# Nanobody variants against a PRC-barrel domain-containing protein

The target is a PRC-barrel domain-containing protein from Rubrobacteraceae.

Target sequence: MAQGDGGDQRLVKLDDFEGELDEQWQDVKGRKVLDKNGEEIGTVEDLYVYKDASSVHLLKVSGSERSFLIPVDAVTNVTDEGVEVEQAGDVIQTSPEFDSEEVPDNETSRAAHEHYGYPDPLNID

Starting nanobody, numbered sequentially along the chain: QLQLVESGGGLVQAGGSMRLSCAASRNIFALTVGWHRQAPGKQRELVAKISLDKPDYADSVKGRFTISRDNTKNTVYLQMNSLKVEDTAVYYCAAGHGDYTDYYWGQGTQVTVSS

Co-folded model of the target and the binder:
């Protein structure tokens, strides 16, 4: 059972990750995030990585007025033009706000996943 | 929701080859997709998985099976060469996050290897 008052110990920010992650993910900070229609909805501010699995779990995206989380399940492509996601911008813009310097906790990760309709492996039972 | 549909199974002689396909109903770019198999009376076992371009294989199939993916078609393949009778099983496509390939499951496709 996680302690439950701060970030999840299994997640780390990309900059704090000591393992190897695919190169596509290591150069993603600062890239545009594009919705299903190719429209810019923000920029990648941070990534949260499963420490033991060396895999991206969540993206933090800075929009014009707020920041929010996008589960990695939503990503359809990563190119020099940006990070493409499968939802329309209005789905993304109505997601729960996340404007914290800390790693998301389990409840925060659950809320983001529920908004997009994906299961959250960190919140199994 | 993600639906996974396997195809390509059937009957093959030992030493032969077969290719399984797993078609996904939506984008699987960031998912880990794997093939599991279950022989009669045995527990289901992971055979191969792929995360982005990094495959991983069970020892029993290394050198004989190759997993690959085509992101433009949302499809994952399992190429099975040098098939043995003990490869006979129902093969399931499955997907998940990171090391996990157990959140989404297909219905399975039968592979039967005759001697």
């Amino acid at each position: 059972m996680a302690q439950g008052d701060g970030g999840d110990q299994r997640l780390v920010k990309l900059d704090d990750f000591e393992g190897e992650l695919d190169e596509q993910w290591q150069d993603v900070k600062g890239r545009k995030v594009l919705d299903k229609n190719g429209e810019e909805i923000g920029t990648v501010e941070d990534l949260y990585v499963y420490k033991d699995a060396s895999s991206v779990h969540l993206l933090k995206v800075s929009g014009s007025e707020r920041s929010f989380l996008i589960p990695v399940d939503a990503v359809t492509n990563v190119t020099d033009e940006g990070v493409e996601v499968e939802q329309a911008g209005d789905v993304i813009q109505t997601s729960p706000e996340f404007d914290s310097e800390e790693v998301p906790d389990n409840e925060t990760s659950r809320a983001a996943h529920e908004h997009y309709g994906y299961p959250d492996p960190l919140n199994i039972d | 929701q993600l639906q996974l549909v396997e195809s390509g199974g059937g009957l093959v002689q030992a030493g032969g080859s077969m290719r399984l396909s797993c078609a996904a109903s939506r984008n699987i770019f960031a998912l880990t997709v794997g093939w599991h198999r279950q022989a009669p009376g045995k527990q289901r076992e992971l055979v191969a998985k792929i995360s982005l371009d990094k495959p991983d294989y069970a020892d029993s199939v290394k050198g004989r099976f190759t997993i690959s993916r085509d992101n433009t078609k949302n499809t994952v393949y399992l190429q099975m060469n040098s098939l043995k009778v003990e490869d006979t099983a129902v093969y399931y496509c499955a997907a998940g996050h990171g090391d996990y390939t157990d959140y989404y499951w297909g219905q399975g496709t039968q592979v039967t290897v005759s001697s």

All structures and outcomes here are computational predictions rather than measurements.

## Round 1: Asn27Leu

The starting design is the first baseline. Its Asn27, in the binding loop CDR1, hydrogen-bonds to the backbone of target Val75 and rests against Thr76. The Asn27Leu variant is predicted to be the weaker binder and is set aside. Its position on the target is uncertain, but leucine's lack of a polar group may matter beside exposed backbone.

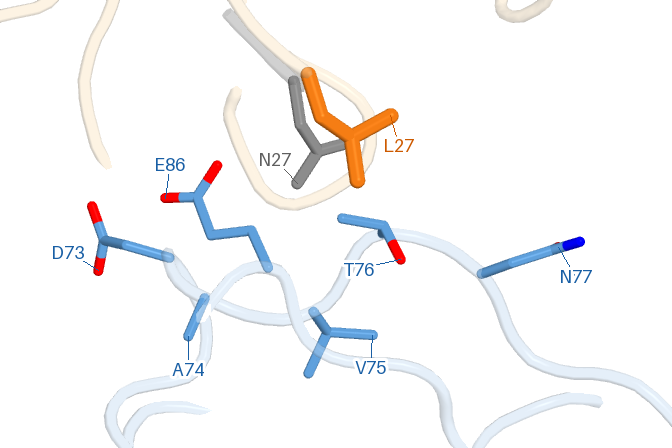
Asn27Leu overlaid on the baseline pose near target Val75 and Thr76, with the old side chain gray, the new one orange and target residues blue. The close-ups each come from a single predicted structure, whose polar contacts are dashed; only those that persist from model to model count as bonds in the text.

## Round 2: Asn27Phe

Asn27Phe puts an aromatic ring in the same spot beside target Val75 and Thr76. Affinity is estimated to be lower than the baseline's, so Asn27 stays. Again no reliable binding arrangement emerges. Both substitutions suggest that this position prefers something small and polar to something hydrophobic.

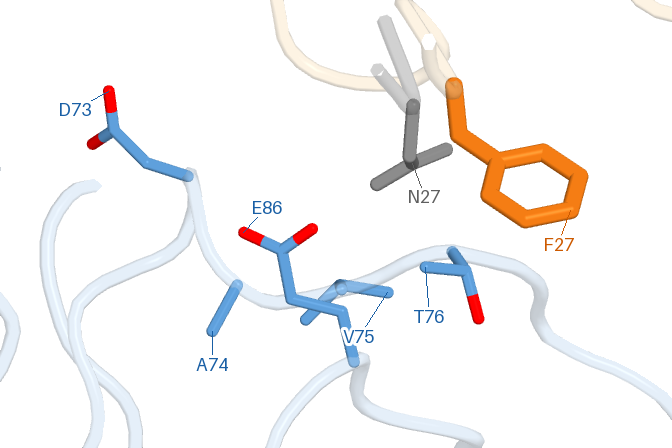
Asn27Phe with target Asp73, Val75, Thr76 and Glu86.

## Round 3: Phe29His

Phe29, also in CDR1, lies against target Trp25 and the stretch from Val75 to Val78. With Phe29His, the predicted strength of binding shrinks sharply, and the mutation is dropped. The variant cannot be placed with confidence. Histidine keeps a flat ring, but a smaller, more polar one that probably covers this surface poorly.

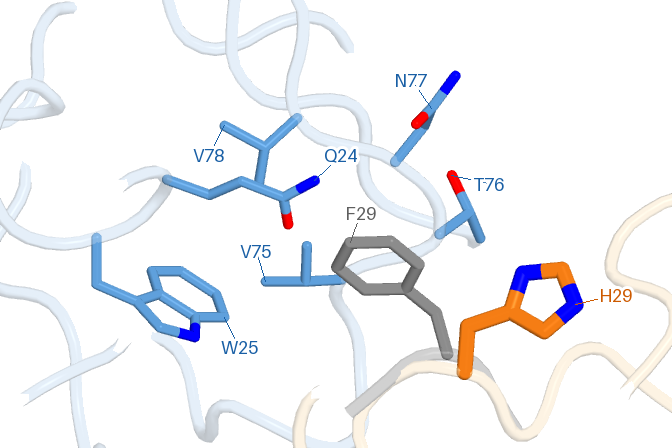
Phe29His overlaid on the baseline pose, with target Trp25 and Val75 through Val78.

## Round 4: Tyr100Ser and Tyr103Pro

In CDR3, Tyr100 contacts target Pro121, while Tyr103 contacts target Pro119, Pro121 and Ile124. Following Tyr100Ser and Tyr103Pro, predicted binding is greatly enhanced, and this variant becomes the baseline.

Ser100 only grazes target Ala53, and Pro103 has no consistent partner. Elsewhere, binder Asn27 gains a hydrogen bond to the backbone of target Asp73, binder Leu52 reaches target Trp25, and binder His97 leaves target Pro121. Shedding bulky rings may let the loops settle better, but neither mutation can be credited alone.

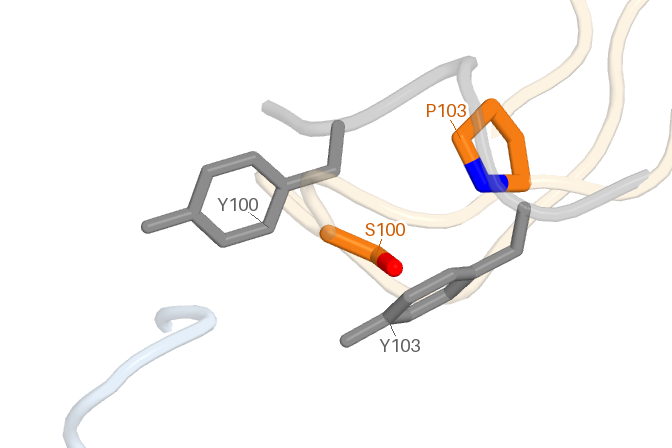
Tyr100Ser and Tyr103Pro, with the old binder overlaid on the new pose and no target residue near enough to draw.

## Round 5: His97Lys

His97 in CDR3 hydrogen-bonds to target Asp73. Adding His97Lys to the baseline is predicted to loosen its grip, so histidine stays.

The lysine forms a salt bridge with target Asp73, hydrogen-bonds to His113 and touches Val72 and Pro121. These contacts look favorable and do not explain the loss. Confining a flexible, charged side chain away from water may cost more than they return.

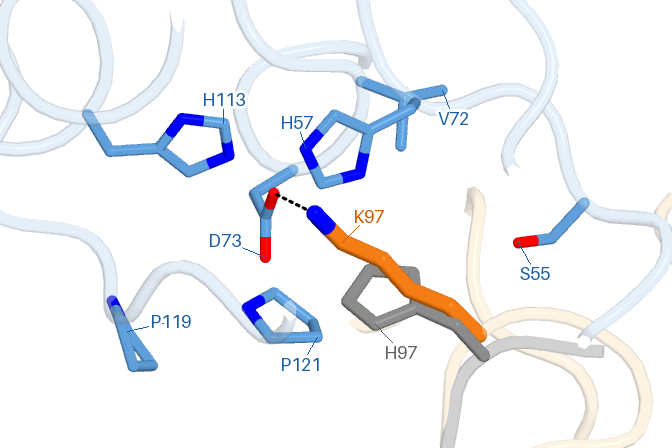
His97Lys with target Val72, Asp73, His113 and Pro121.

## Round 6: Phe29Tyr

Phe29Tyr adds a hydroxyl to the CDR1 ring that lies along target Val75 through Val78. The variant is modelled as neither stronger nor weaker, and the baseline keeps Phe29.

Tyrosine still covers target Val75, Thr76 and Asn77, and it hydrogen-bonds to the backbone of Val78. The shared ring probably does the work, with the new bond roughly repaying the hydroxyl's lost interactions with water.

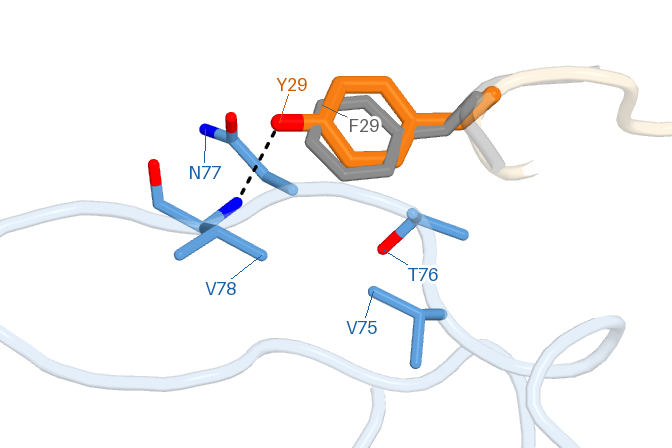
Phe29Tyr with target Val75, Thr76, Asn77 and Val78.

## Round 7: Leu52Phe

Leu52 in CDR2 sits against target Asp22, Gln24 and Trp25. The Leu52Phe variant's affinity is estimated to be higher, making it the new baseline.

Phenylalanine touches the same residues, so the gain probably reflects a better fit. A broad, rigid ring offers more surface to the target's tryptophan and its neighbors than leucine does.

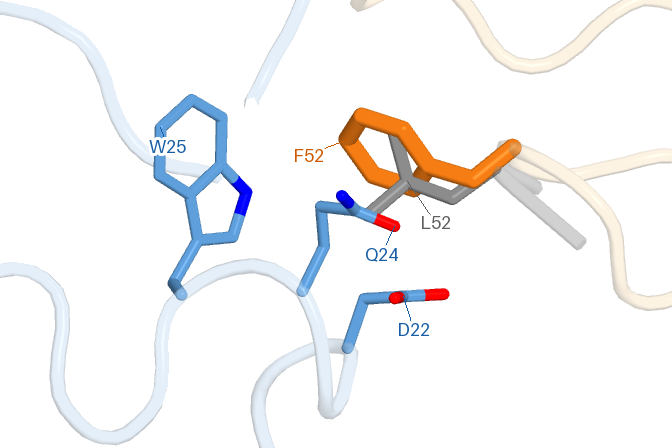
Leu52Phe with target Asp22, Gln24 and Trp25.

## Round 8: Ser51His and Phe52His

In CDR2, Ser51 lightly brushes target Asp22, and Phe52 covers target Asp22, Gln24 and Trp25. With Ser51His and Phe52His together, computed binding weakens, and neither is kept.

His51 leans on target Asp22, while His52 contacts target Asp22 and Gln24 and hydrogen-bonds to Trp25. In CDR3, Asp99 loses its packing and backbone hydrogen bond with target Ala53. Lost hydrophobic contact with the tryptophan is a plausible cause, though the mutations' effects cannot be separated.

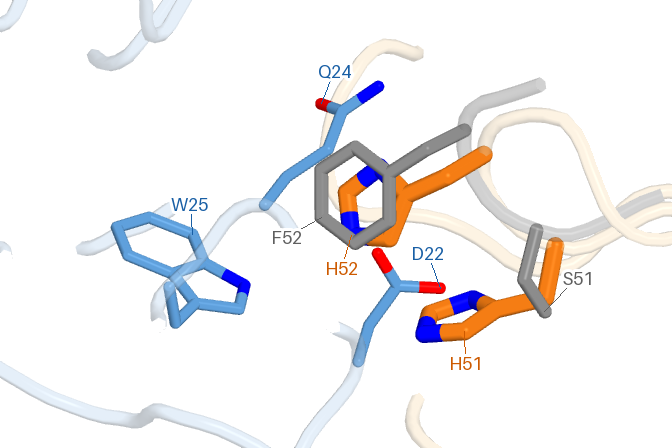
Ser51His and Phe52His with target Asp22, Gln24 and Trp25.

## Round 9: Phe29Arg

Phe29Arg replaces the ring on target Val75 through Val78 with a long, positively charged side chain. Predicted binding is greatly reduced, and the baseline stands.

The nanobody adopts a different pose, in which Arg29 forms a salt bridge with target Glu86 and hydrogen-bonds to the backbone of Asp73. These polar contacts apparently cannot make up for the ring's packing.

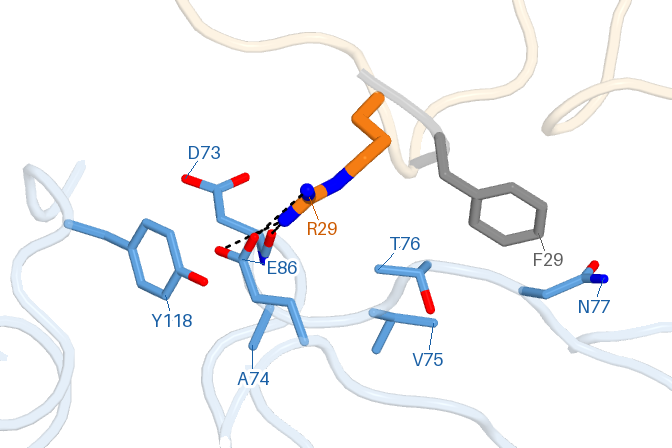
Phe29Arg with target Asp73, Val75, Glu86 and Tyr118.

## Round 10: Phe29Leu

Phe29Leu offers the same target stretch, Val75 through Val78, a smaller, branched hydrophobic group. The mutation is predicted to loosen the baseline's grip severely and is discarded. There is no dependable pose to inspect, but the result suggests that hydrophobicity is insufficient here without the ring's size and flatness.

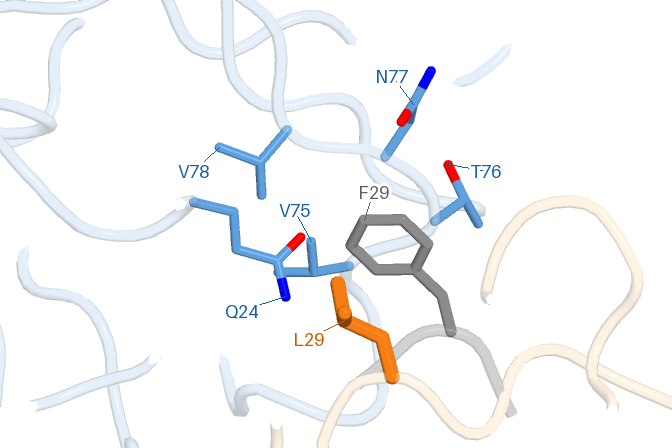
Phe29Leu with target Gln24 and Val75 through Val78.

## Round 11: Phe29Glu

Phe29Glu swaps the ring along target Val75 through Val78 for a negative charge. This variant is predicted to be by far the weaker binder, so Phe29 remains. Its placement is unresolved. A carboxylate is costly to pull out of water, and the target's valines would probably offer little in return.

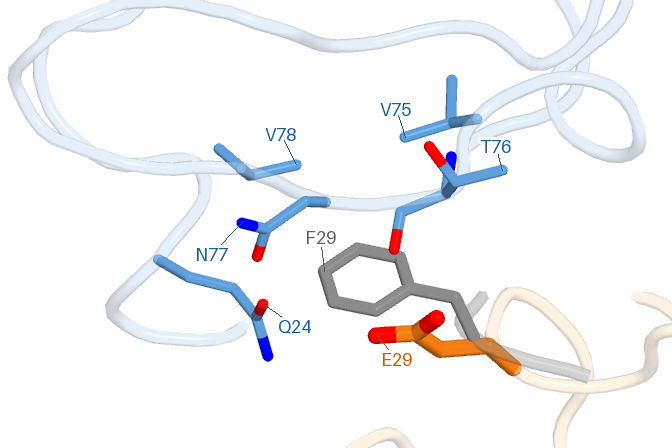
Phe29Glu with target Gln24 and Val75 through Val78.

## Round 12: Phe29Gln

Phe29Gln presents a neutral amide where the ring meets target Val75 through Val78. Estimated affinity is far below that of the baseline, which is retained. This complex is also uncertain. Since glutamine resembles glutamate without the charge, the missing ring is the likelier common cause.

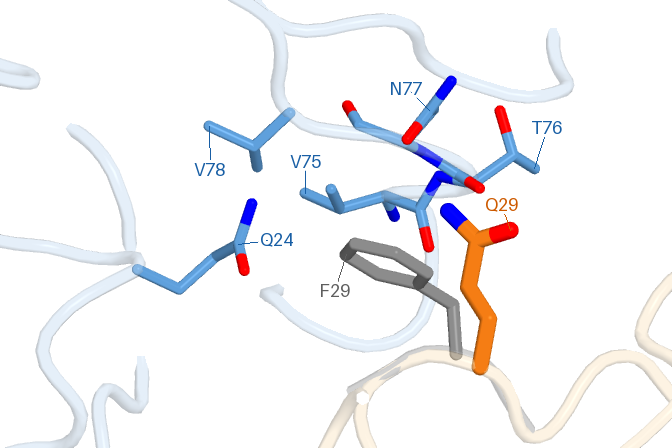
Phe29Gln overlaid on the baseline pose, with target Gln24 and Val75 through Val78.

## Round 13: Ser100Gly

Ser100 in CDR3 makes only glancing contact with target Ala53. With Ser100Gly, the predicted strength of binding grows, and the variant becomes the baseline.

Glycine has no lasting target contact, and the changes appear in CDR1. Binder Arg26 switches its salt bridge from target Asp73 to Glu86, while binder Ala30 and Leu31 meet target Val75 and Asp73, respectively. Binder Asn27 loses its hydrogen bonds to the target backbone at Asp73 and Val75, so those bonds appear dispensable. Glycine's backbone freedom may help the whole nanobody seat itself.

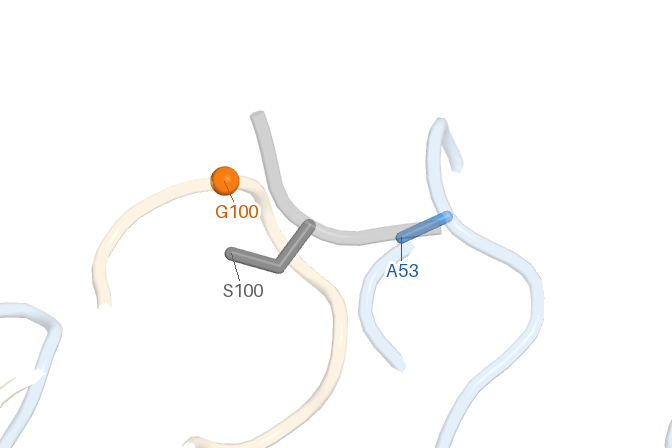
Ser100Gly with target Ala53.

## Round 14: Gly96Ser and Pro103Tyr

In this baseline's CDR3, Gly96 has no consistent partner, while Pro103 now rests on target Pro119, Pro121 and Ile124. Following Gly96Ser and Pro103Tyr, predicted binding is reduced, and both are left behind.

Ser96 also lacks a regular partner, and Tyr103 touches the same residues as proline. Binder Asn27 regains its bonds to the target backbone, but binder Ala30, His97 and Thr101 lose packing against target Val75, His57 and Pro121, respectively. Either mutation could reshape the loop, since glycine permits unusual backbone angles and proline restricts them.

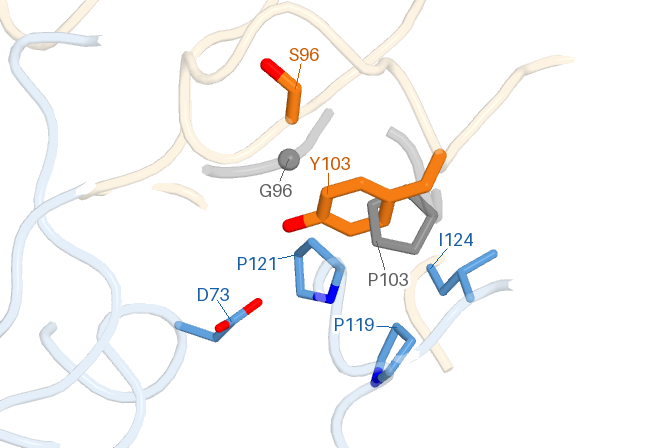
Gly96Ser and Pro103Tyr with target Asp73, Pro119, Pro121 and Ile124.

## Round 15: Ser51Ile and Pro103Glu

Binder Ser51 skims target Asp22, and binder Pro103 lies on target Pro119, Pro121 and Ile124. Introducing Ser51Ile and Pro103Glu loosens the modelled grip, so the baseline is unchanged.

Ile51 remains peripheral, and Glu103 scarcely reaches target Pro121. The CDR1 contacts gained in round 13 also disappear. A charge facing a nonpolar patch is the likelier problem, although the isoleucine may contribute.

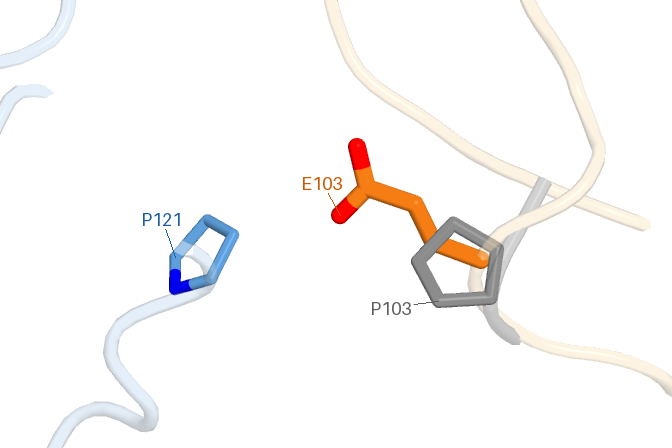
Pro103Glu near target Pro121, with the old binder overlaid on the new pose.

## Round 16: Phe29Tyr

Phe29 still lies along target Val75 through Val78, and Phe29Tyr now enters a baseline carrying Phe52 and Gly100. The variant is predicted to bind about as strongly and is not adopted.

Tyrosine keeps most of the packing and hydrogen-bonds to target Asn77 and the Val78 backbone. Binder Asn27 and Ser51 gain hydrogen bonds, while binder Lys54 loses salt bridges to target Asp22 and Glu23, and binder His97 loses its bond to target Tyr50. The gains and losses may cancel.

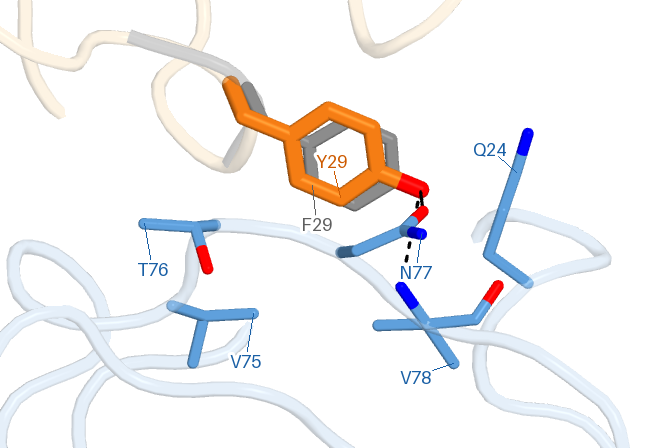
Phe29Tyr with target Gln24 and Val75 through Val78.

## Round 17: Phe52Thr

Phe52Thr replaces the CDR2 ring on target Asp22, Gln24 and Trp25 with a small polar side chain. Affinity is estimated to be lower than the baseline's, so Phe52 stays.

Threonine hydrogen-bonds to target Asp22 and Gln24 but no longer touches Trp25, and binder Lys54 loses its salt bridge to target Glu23. As with histidine, added hydrogen bonds seem a poor exchange for packing against the tryptophan.

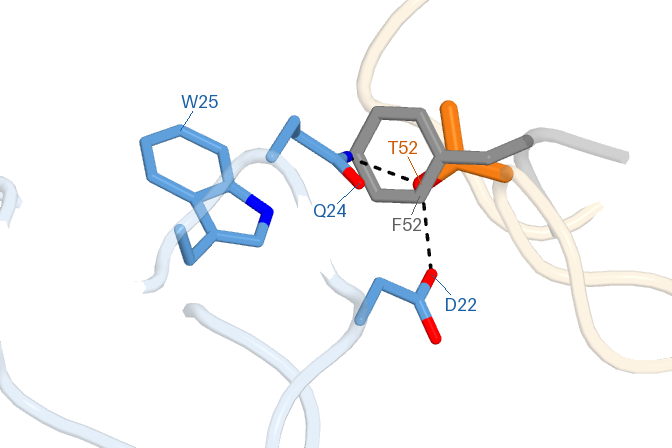
Phe52Thr with target Asp22, Gln24 and Trp25.

## The resulting design

The best design carries Leu52Phe, Tyr100Gly (by way of serine) and Tyr103Pro. It is predicted to bind far better than the start, with a confidently modelled interface.

Final sequence: QLQLVESGGGLVQAGGSMRLSCAASRNIFALTVGWHRQAPGKQRELVAKISFDKPDYADSVKGRFTISRDNTKNTVYLQMNSLKVEDTAVYYCAAGHGDGTDPYWGQGTQVTVSS

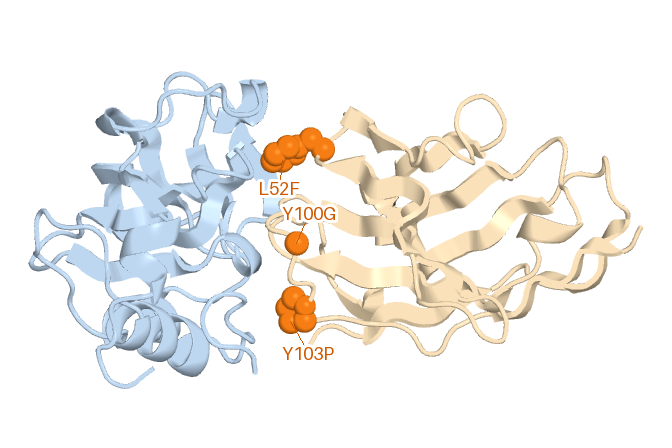
The final complex, with the target pale blue, the binder pale orange and side chains that differ from the start as orange spheres.

## What this target wants from a binder

The predictions favor a six-membered aromatic ring at binder position 29, lying along target Val75 through Val78. Phenylalanine and tyrosine serve about equally, while histidine, leucine, arginine, glutamate and glutamine all carry large penalties. At position 52, facing target Asp22, Gln24 and Trp25, phenylalanine is preferred to leucine or threonine.

Among the binder's polar residues, Asn27 is favored over larger hydrophobic side chains, and His97 over lysine. In the final model, that histidine hydrogen-bonds to target Tyr50, His57 and Asp73. Binder Arg26 pairs with target Glu86, and binder Lys54 with target Asp22 and Glu23, though neither position is tested directly.

In CDR3, the predictions favor glycine at position 100. Proline at 103 appears to suit the nonpolar patch of target Pro119, Pro121 and Ile124, although that position only ever changes alongside another. Above all, they argue against trading aromatic packing for extra hydrogen bonds or salt bridges.